The target is the DNA transformation protein TfoX from Pseudomonadota: MVSEYIEYLKEAFAEFGEIRARKMFGGYGLYHDDVMIGLVAEDTLYLKVDSETVSCFEERGLSQFMYPKGQKMVGMSYYQAPEEALEDPSEMCHWATLAYGAALRSRQ

The starting binder is an antibody Fv: VH: QVQLQESGPGLVKPSQTLSLTCSFSGFSEIPPFSGWGWIRQPSGKGLEWLAYILYNGKTYYNPSLKSRLTISKDTSKNQVSLKITSVTAADTAVYFCARYIEFAFRYWGQGTLVTVSS VL: DIQMTQSTSSLSASVGDRVTITCRASQRIYGNVAWYQQKPGKAVKLLIYYASSLQSGVPSRFSGSGSGTDYTLTISSLQQEDFATYFCQQLYSDALTFGQGTKLEIK

Structure prediction before any mutation:
């Protein structure tokens, strides 16, 4: 069963393009053109970043996706989407384009 | 190169606890929602999923066996372990560990035979 | 639990034949199905994930299709090395399940 949050996200991404949420253990992967550009865990959207884009997220104080590894927390290359992206499709288009670029570069 | 190798006791007596270890290597980053699982196959029979441990430590168990299973991960040793309590002859099988990444168990060990016999 | 049923337990075919193996889920699984090949004495090998995506290194004669509850694995031109047992698996629910397996025998 697809969550209400996932259905909301499809509308938030409308100006960027089609996204597909695919269920995995622990959440959803968000895909554009069969490329994973983000993830959803516990109804929170995280977008793919890399060395070229991560400063845009850090400057806004956005949280990195973290997981426990032994007794320490380790980050992945995904950062929480800014609230304005969730509320405004034109803002999401900007942030999703950054995520898509980062995802494509990571596949090279 | 991705490698998984099971290690187990070979022979276990009924009512004892079966302990298995999977050593893994060849992974540079942990993809989101990835994990490790155990699957078994009795001789001449099909595959039976036992347990799965997610990258963040969350565990999932086959409901029919849940009370007897414990899966754990030792990140310092790159190992995943499975314990099965109160074994019987029905637990005789080849035991596989496997690496879950995006929609499938993409890498499997060669398997280790465990026989439960008096 | 979601049951996965492979209605054919074994089948025989000749080299060059088109072979189709089917798998039915007891409920919708939204394409979250994988297909595996098992040969005697060898590790289990992933062929297809997410219903139709071909795993890297798997020959293009293997393909997957289906939706809803009905999924298939197809070998377009059977080769001698395809003698094996084939399993489907659903990965949609938290309690993963395999089909019973289909043993493919080469004449």
């Amino acid at each position: 069963m697809v969550s209400e949050y996932i259905e909301y996200l499809k509308e938030a991404f409308a100006e960027f393009g089609e996204i597909r949420a695919r269920k995995m253990f622990g959440g959803y992967g968000l895909y554009h053109d069969d490329v994973m550009i983000g993830l959803v865990a516990e109804d929170t959207l995280y977008l793919k970043v890399d060395s070229e884009t991560v400063s845009c997220f850090e400057e806004r104080g956005l949280s990195q996706f973290m997981y426990p590894k032994g007794q320490k927390m380790v980050g992945m290359s995904y950062y929480q989407a800014p609230e304005e992206a969730l509320e405004d499709p034109s803002e999401m288009c900007h942030w999703a384009t950054l995520a898509y670029g980062a995802a494509l570069r990571s596949r090279q | 190169q991705v490698q998984l190798q099971e290690s187990g006791p070979g022979l276990v007596k009924p009512s004892q606890t079966l302990s298995l270890t999977c050593s893994f290597s060849g992974f540079s980053e942990i993809p989101p929602f990835s994990g490790w699982g155990w699957i078994r196959q009795p001789s001449g029979k099909g595959l039976e999923w036992l347990a799965y441990i997610l990258y963040n430590g969350k565990t999932y168990y086959n409901p029919s066996l849940k009370s007897r299973l414990t899966i754990s991960k030792d990140t310092s040793k790159n190992q995943v372990s499975l314990k099965i309590t109160s074994v019987t002859a029905a637990d005789t099988a080849v035991y596989f560990c496997a690496r879950y990444i995006e929609f499938a168990f993409r890498y499997w060990g060669q398997g280790t035979l465990v026989t439960v016999s008096s | 639990d979601i049951q996965m049923t492979q209605s054919t337990s074994s089948l025989s075919a000749s080299v060059g034949d088109r072979v189709t193996i089917t798998c039915r889920a007891s409920q919708r699984i939204y394409g979250n199905v994988a297909w595996y090949q098992q040969k005697p004495g060898k590790a289990v090998k992933l062929l297809i994930y997410y219903a139709s995506s071909l795993q890297s290194g798997v020959p293009s004669r293997f393909s997957g299709s289906g939706s809803g509850t009905d999924y298939t694995l197809t070998i377009s031109s059977l080769q001698q090395e395809d003698f094996a047992t084939y399993f489907c698996q659903q990965l949609y629910s938290d309690a993963l399940t395999f089909g019973q397996g289909t043993k493919l025998e080469i004449k």

Numbering is sequential along each chain. Binder residues are marked heavy or light, and all others are the target's. Every structure and binding effect described here is a computed prediction, not a measurement.

The site spans several strands and their loops. Target F25, in a loop, meets heavy F33, Y52, L54 and Y100 and light L96. The light chain also reaches target R22 and K23, while heavy CDR-H1 and CDR-H2 cover a largely hydrophobic patch of target L39, F65, Y67, M76 and Y78.

Problem 1. Is the heavy L54N candidate predicted to bind more strongly or more weakly than the start?

Solution. Neither; it is about on par. Heavy L54 rests against F25, whereas the polar asparagine only grazes G26. A salt bridge appears between light D94 and target K23, perhaps offsetting the lost packing. The start remains the current lead.

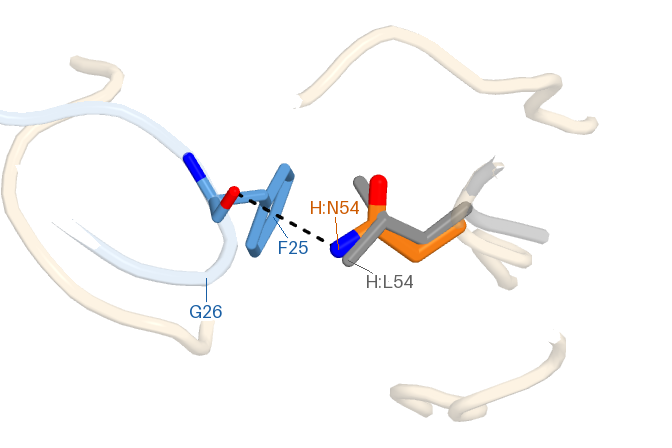
Heavy L54N near target F25 and G26, with the old side chain gray, the new one orange and target residues blue. In every panel, a dashed line is a polar contact in that particular model; the text follows the consensus of the predictions, so the two can differ.

Problem 2. What is the predicted binding outcome of light A95S?

Solution. No meaningful shift. Neither alanine nor serine at this CDR-L3 position keeps contact with the target, and the substitution is not kept.

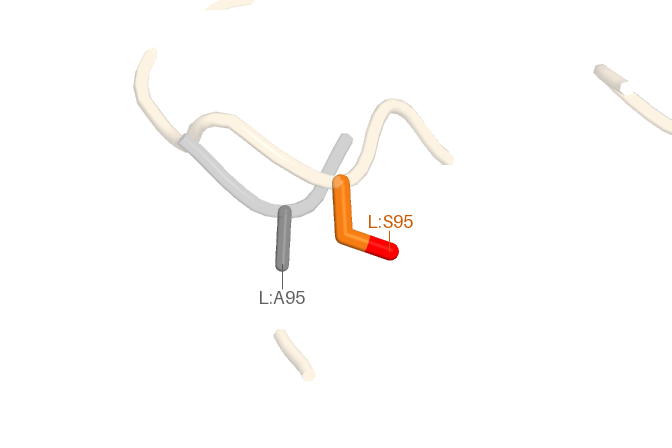
Light A95S, with no target residue close enough to draw.

Problem 3. In what direction, if any, would heavy I30D/Y55I/Y100H move predicted binding?

Solution. Upward. In CDR-H1, heavy I30 offers only nonpolar contact with Y67 and M76. Aspartate still lies against Y67, hydrogen-bonds to it and forms a salt bridge with K69. Heavy I55 keeps the tyrosine's contact with Y67 but not F65 or M76, and heavy H100 loosens the contact with F25. The new charge pairing plausibly outweighs the lost packing, though no substitution is tested alone. This becomes the current lead.

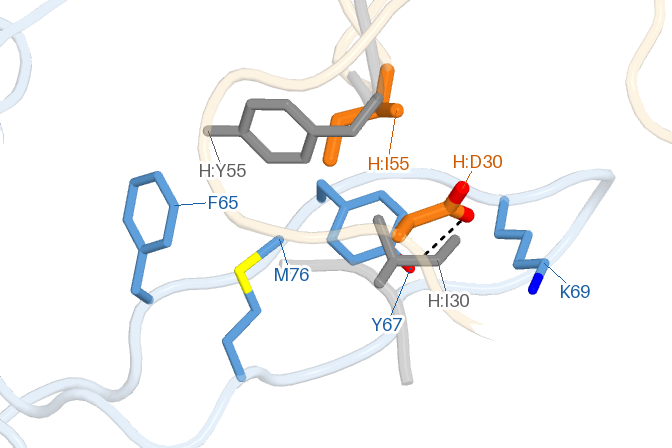
Heavy Y55I and I30D with target F65, Y67, K69 and M76.

Problem 4. Describe the predicted binding consequence of heavy D30I/P32W/E102M.

Solution. Decline, and a large one. The candidate cannot be placed reliably, so its contacts are unknown. It gives up the aspartate that bonds to Y67 and K69, the proline nestled against L39, M76 and Y78, and the glutamate that hydrogen-bonds to Y31. Lost polar bonds and tryptophan's bulk may both contribute.

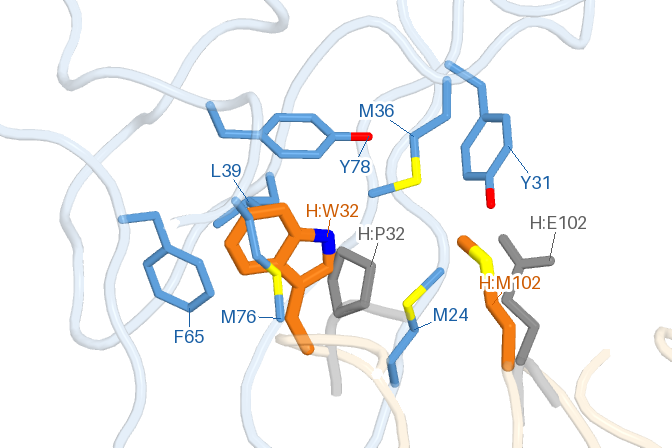
Heavy P32W and E102M, laid onto the earlier pose, near target Y31, L39, M76 and Y78.

Problem 5. If the current lead acquires light Y92A, which way would modelled binding move?

Solution. Upward, most likely. The CDR-L3 tyrosine lies against K23 and hydrogen-bonds to the M1 backbone, while alanine hardly reaches K23. Target F25 gains heavy W49 and light L91 as neighbours and loses heavy F33, and heavy E102 loses its bond to Y31. Removing the ring may let this design settle differently around F25, but the contacts do not clearly explain the gain. The substitution is carried forward.

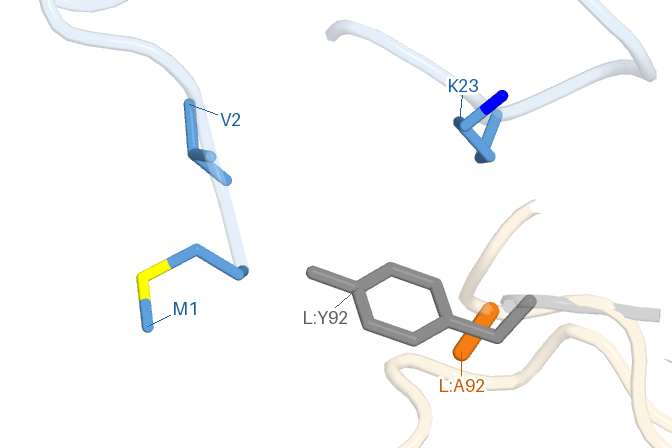
Light Y92A with target M1, V2 and K23.

Problem 6. Is the light D94I candidate a stronger or weaker predicted binder than the current lead?

Solution. Much weaker. The CDR-L3 aspartate forms a salt bridge with K23 and a hydrogen bond to the G26 backbone. Isoleucine can make neither and leans on F25 instead. Heavy W49 and light L91 leave F25, and light N32 loses its bond to the K23 backbone. Hydrophobic contact seems a poor replacement for this polar network.

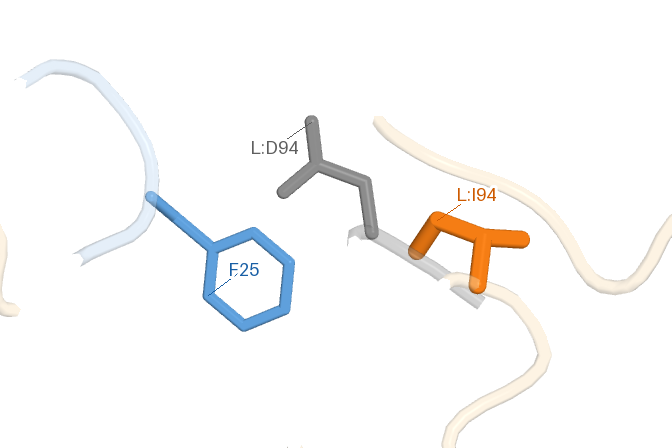
Light D94I beside target F25, with the old binder laid onto the new pose.

Problem 7. What is the expected binding outcome of heavy S28T/D30I/I55Y?

Solution. A reduction. Heavy T28 brushes K69, where serine has no lasting contact, and heavy Y55 adds packing against F65. However, heavy I30 forfeits the bonds to Y67 and K69, and heavy P32 slips from L39 and Y78 toward F65. This fits a preference for aspartate at heavy 30 without isolating it.

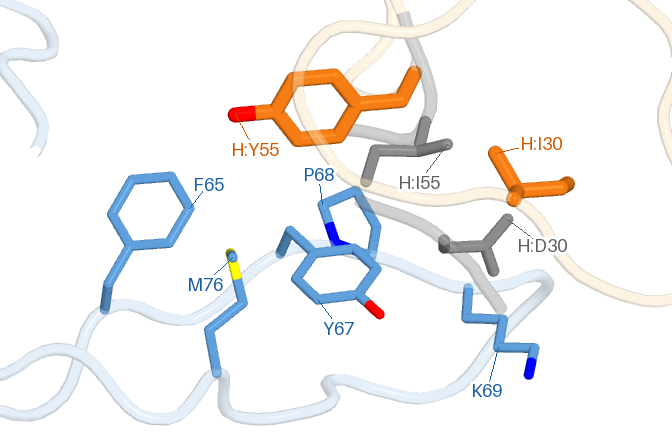
Heavy I55Y and D30I with target F65, Y67, P68, K69 and M76.

Problem 8. In what direction, if any, would heavy P32F/F33I with light S93W move computed binding?

Solution. Sharply downward. Heavy P32 fits against L39, M76 and Y78, and heavy F33 spreads over M24, G26, G27, L39 and A41. Their replacements reach only M36 and M24, respectively. Light W93 trades a faint touch on K23 for packing against M1. Both heavy positions stay hydrophobic, which suggests that shape matters here.

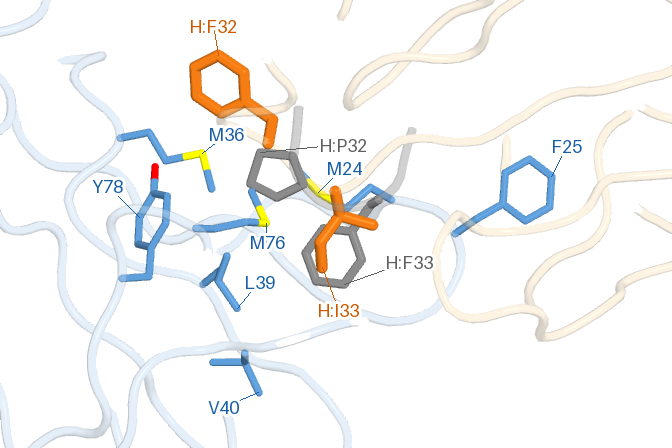
Heavy F33I and P32F with target M24, M36, L39, M76 and Y78.

Problem 9. What verdict describes the predicted binding consequence of heavy F33S/H100M with light D94W?

Solution. Decline, and a steep one, with no trustworthy model of the complex. Serine removes the broad ring of heavy F33, methionine replaces a histidine lying against F25, and tryptophan removes the charge paired with K23. Any of these could contribute.

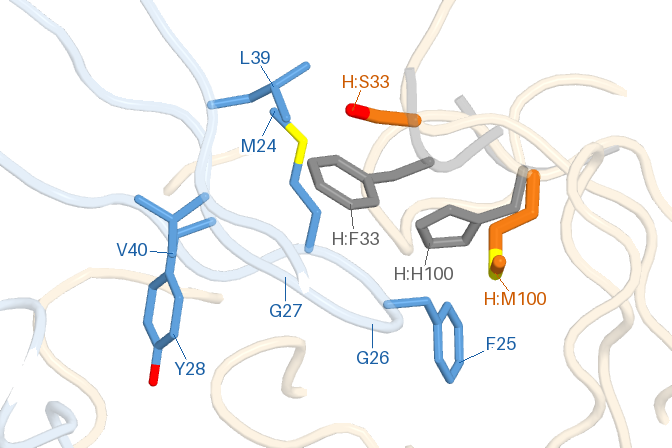
Heavy F33S and H100M, laid onto the earlier pose, near target M24, F25, G26, G27 and L39.

Problem 10. If the current lead acquires heavy I55Y/H100Y/F103H, which way would predicted binding move?

Solution. Downward, most likely, and far. Heavy Y55 adds contact with F65 and M76, and heavy Y100 stays on F25. In CDR-H3, heavy F103 covers R22, M24 and Y31, but the smaller, more polar histidine misses Y31. That loss may matter, although the two restored tyrosines could share responsibility.

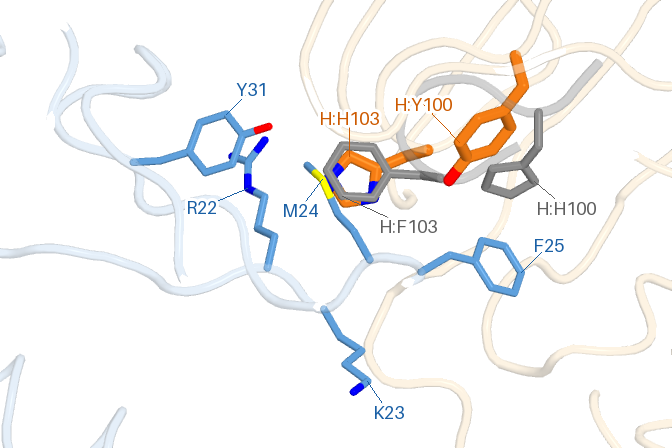
Heavy F103H and H100Y with target R22, M24, F25 and Y31.

Problem 11. Is the light D94G candidate expected to bind more strongly or more weakly than the current lead?

Solution. More weakly. Glycine loses the aspartate's bonds to K23 and G26 and makes no lasting contact, and light N32 again releases the K23 backbone. Since both a bulky and a minimal replacement fare worse, the carboxylate itself probably matters.

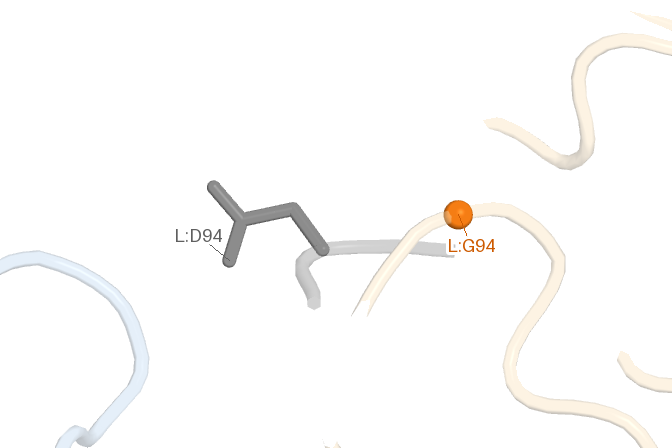
Light D94G, with the old binder laid onto the new pose and no target residue close enough to draw.

Problem 12. What is the computed binding outcome of light Y50N?

Solution. A reduction. The CDR-L2 tyrosine lies against R22, which the shorter asparagine scarcely reaches, and light N32 loses its backbone bond to K23. An aromatic ring makes a good surface for arginine, which likely explains the preference.

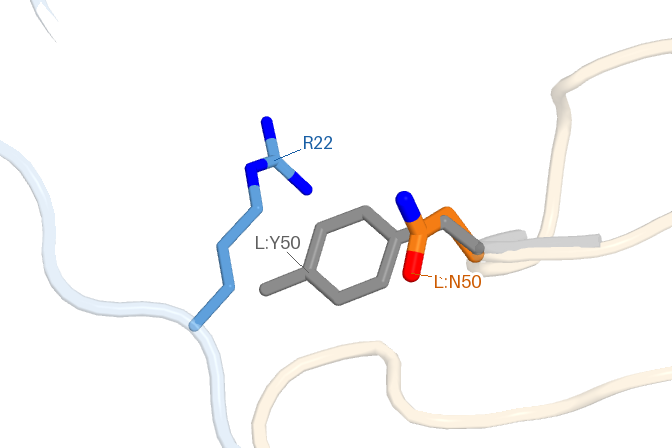
Light Y50N beside target R22.

Problem 13. In what direction, if any, would heavy L54D/Y60F/E102L move modelled binding?

Solution. Downward. Heavy D54 loses the leucine's contact with F25, while heavy F60 stays against that ring. Heavy L102 meets L39, F65 and M76, whereas the glutamate lies on M24. The whole binder sits differently, so the cost cannot be assigned to one substitution.

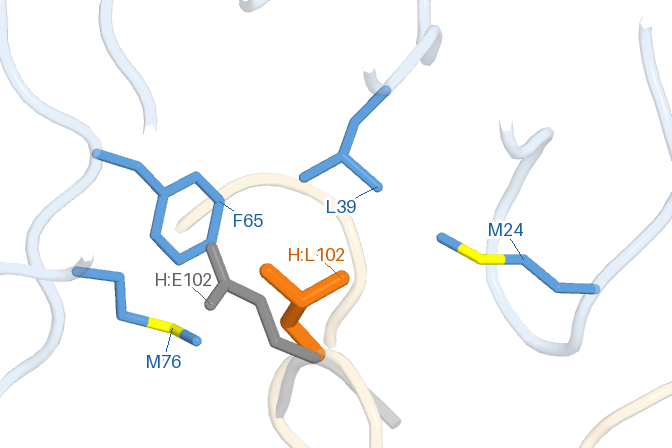
Heavy E102L with target M24, L39, F65 and M76, the old binder laid onto the new pose.

Problem 14. Describe the predicted binding consequence of heavy P31A with light L91D/A95S.

Solution. Improvement. The substituted residues do little directly: heavy 31 grazes M76 before and after, light D91 eases away from F25, and light 95 still has no lasting contact. The larger change is in the acidic residues of CDR-H1. Heavy E29 takes over the bonds to Y67 and K69, while heavy D30 forms a new salt bridge with K48. Removing proline may free the loop to pair with both lysines, but no candidate isolates this. All three substitutions enter the current lead.

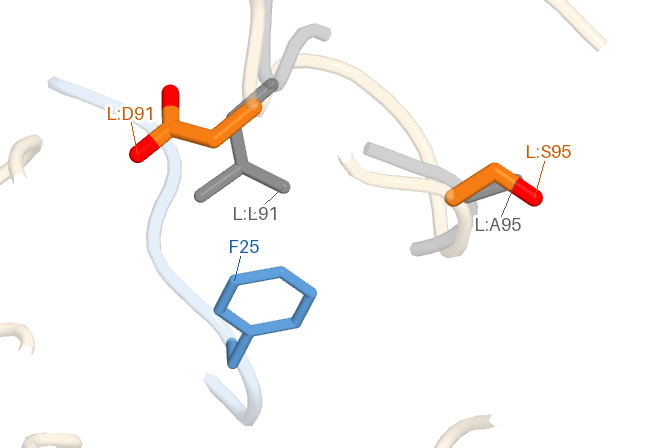
Light L91D and A95S with target F25, the old binder laid onto the new pose.

Problem 15. If the current lead acquires light A92Y, which way would computed binding move?

Solution. Probably nowhere. Unlike alanine, the restored tyrosine hydrogen-bonds to K23 through its own backbone, while heavy D30 loses contact with M76. Alanine's earlier advantage apparently depends on its surroundings. The current lead keeps it.

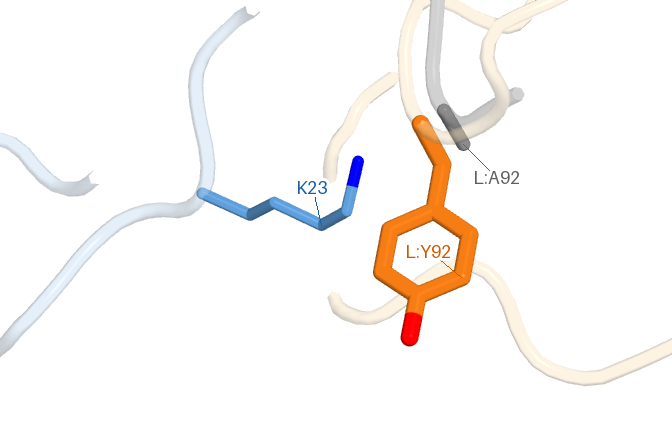
Light A92Y beside target K23.

Problem 16. Is the light L96A candidate a stronger or weaker predicted binder than the current lead?

Solution. Neither. Shortening this CDR-L3 leucine removes most of its contact with F25. Light D94 regains its bonds to K23 and G26, which the current lead's model lacks, and these may compensate. The substitution is not kept.

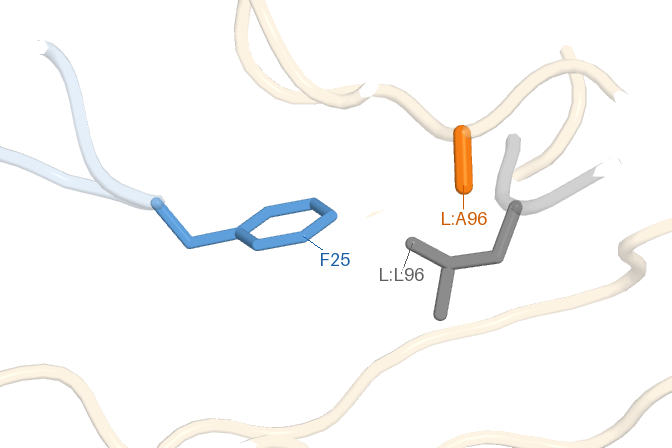
Light L96A beside target F25.

Problem 17. What is the predicted binding outcome of heavy Y52F with light N32R/D91I?

Solution. No meaningful shift. Heavy F52 meets F25 as the tyrosine does, suggesting that the hydroxyl is dispensable. In CDR-L1, light R32 loses the asparagine's bond to the K23 backbone, and light I91 loses a faint touch on F25. The combination is tolerated but not carried forward.

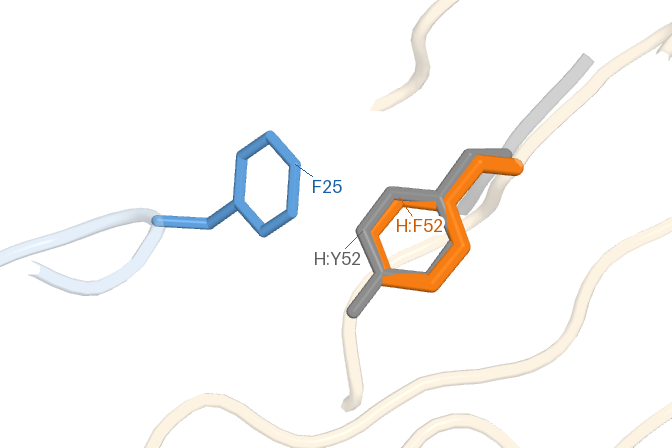
Heavy Y52F beside target F25.

Problem 18. In what direction, if any, would heavy D30I/A31P with light N32S move predicted binding?

Solution. Far downward. Heavy D30 pairs with K48 and hydrogen-bonds to the side chain and backbone of S77, whereas isoleucine merely rests on Y67. Heavy P31 grazes M76 as alanine does, but heavy E29 loses Y67 and K69. Light S32 drops the K23 backbone bond. The previous candidate tolerates losing that bond, so the disrupted CDR-H1 network is the likelier cause.

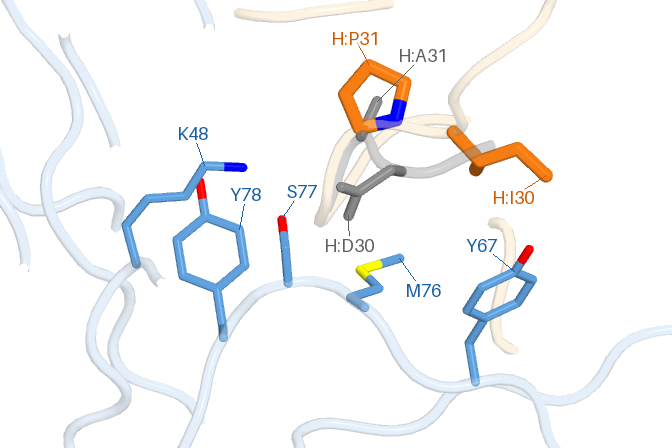
Heavy D30I and A31P with target K48, Y67, M76, S77 and Y78.

The best design is candidate 14, which carries heavy I30D/P31A/Y55I/Y100H and light L91D/Y92A/A95S and is predicted to bind far better than the start: VH: QVQLQESGPGLVKPSQTLSLTCSFSGFSEDAPFSGWGWIRQPSGKGLEWLAYILINGKTYYNPSLKSRLTISKDTSKNQVSLKITSVTAADTAVYFCARHIEFAFRYWGQGTLVTVSS VL: DIQMTQSTSSLSASVGDRVTITCRASQRIYGNVAWYQQKPGKAVKLLIYYASSLQSGVPSRFSGSGSGTDYTLTISSLQQEDFATYFCQQDASDSLTFGQGTKLEIK

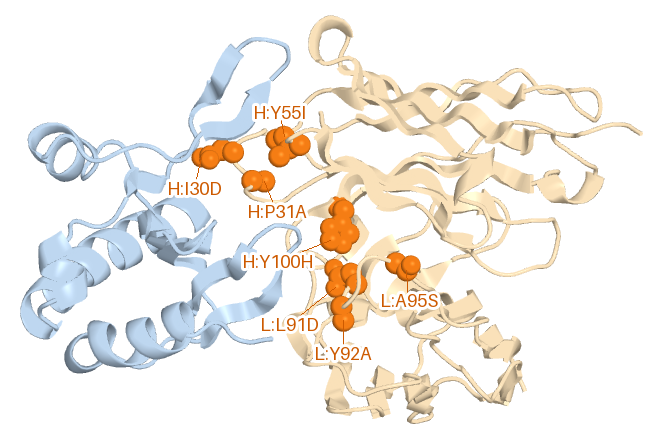
The final complex, with the target pale blue, the binder pale orange and side chains that differ from the start as orange spheres.

The predictions favor acidic side chains facing this target's lysines: heavy E29 at K69 and Y67, heavy D30 at K48 and S77, and light D94 near K23, although that last pairing is not seen in every model. Alanine at heavy 31 may help position the heavy-chain pair.

They also favor well-fitted rings: heavy P32 against L39, M76 and Y78, heavy F33 across M24 to G27, heavy F103 against R22, M24 and Y31, and light Y50 on R22. Of these, only light Y50 is tested alone. The packing around F25 is more forgiving, accepting asparagine at heavy 54 or alanine at light 96.

For predicted binding, avoid removing the charge at heavy 30 or light 94 or the ring at light 50, and be wary of reshaping heavy 32, 33 and 103 or making heavy 102 hydrophobic.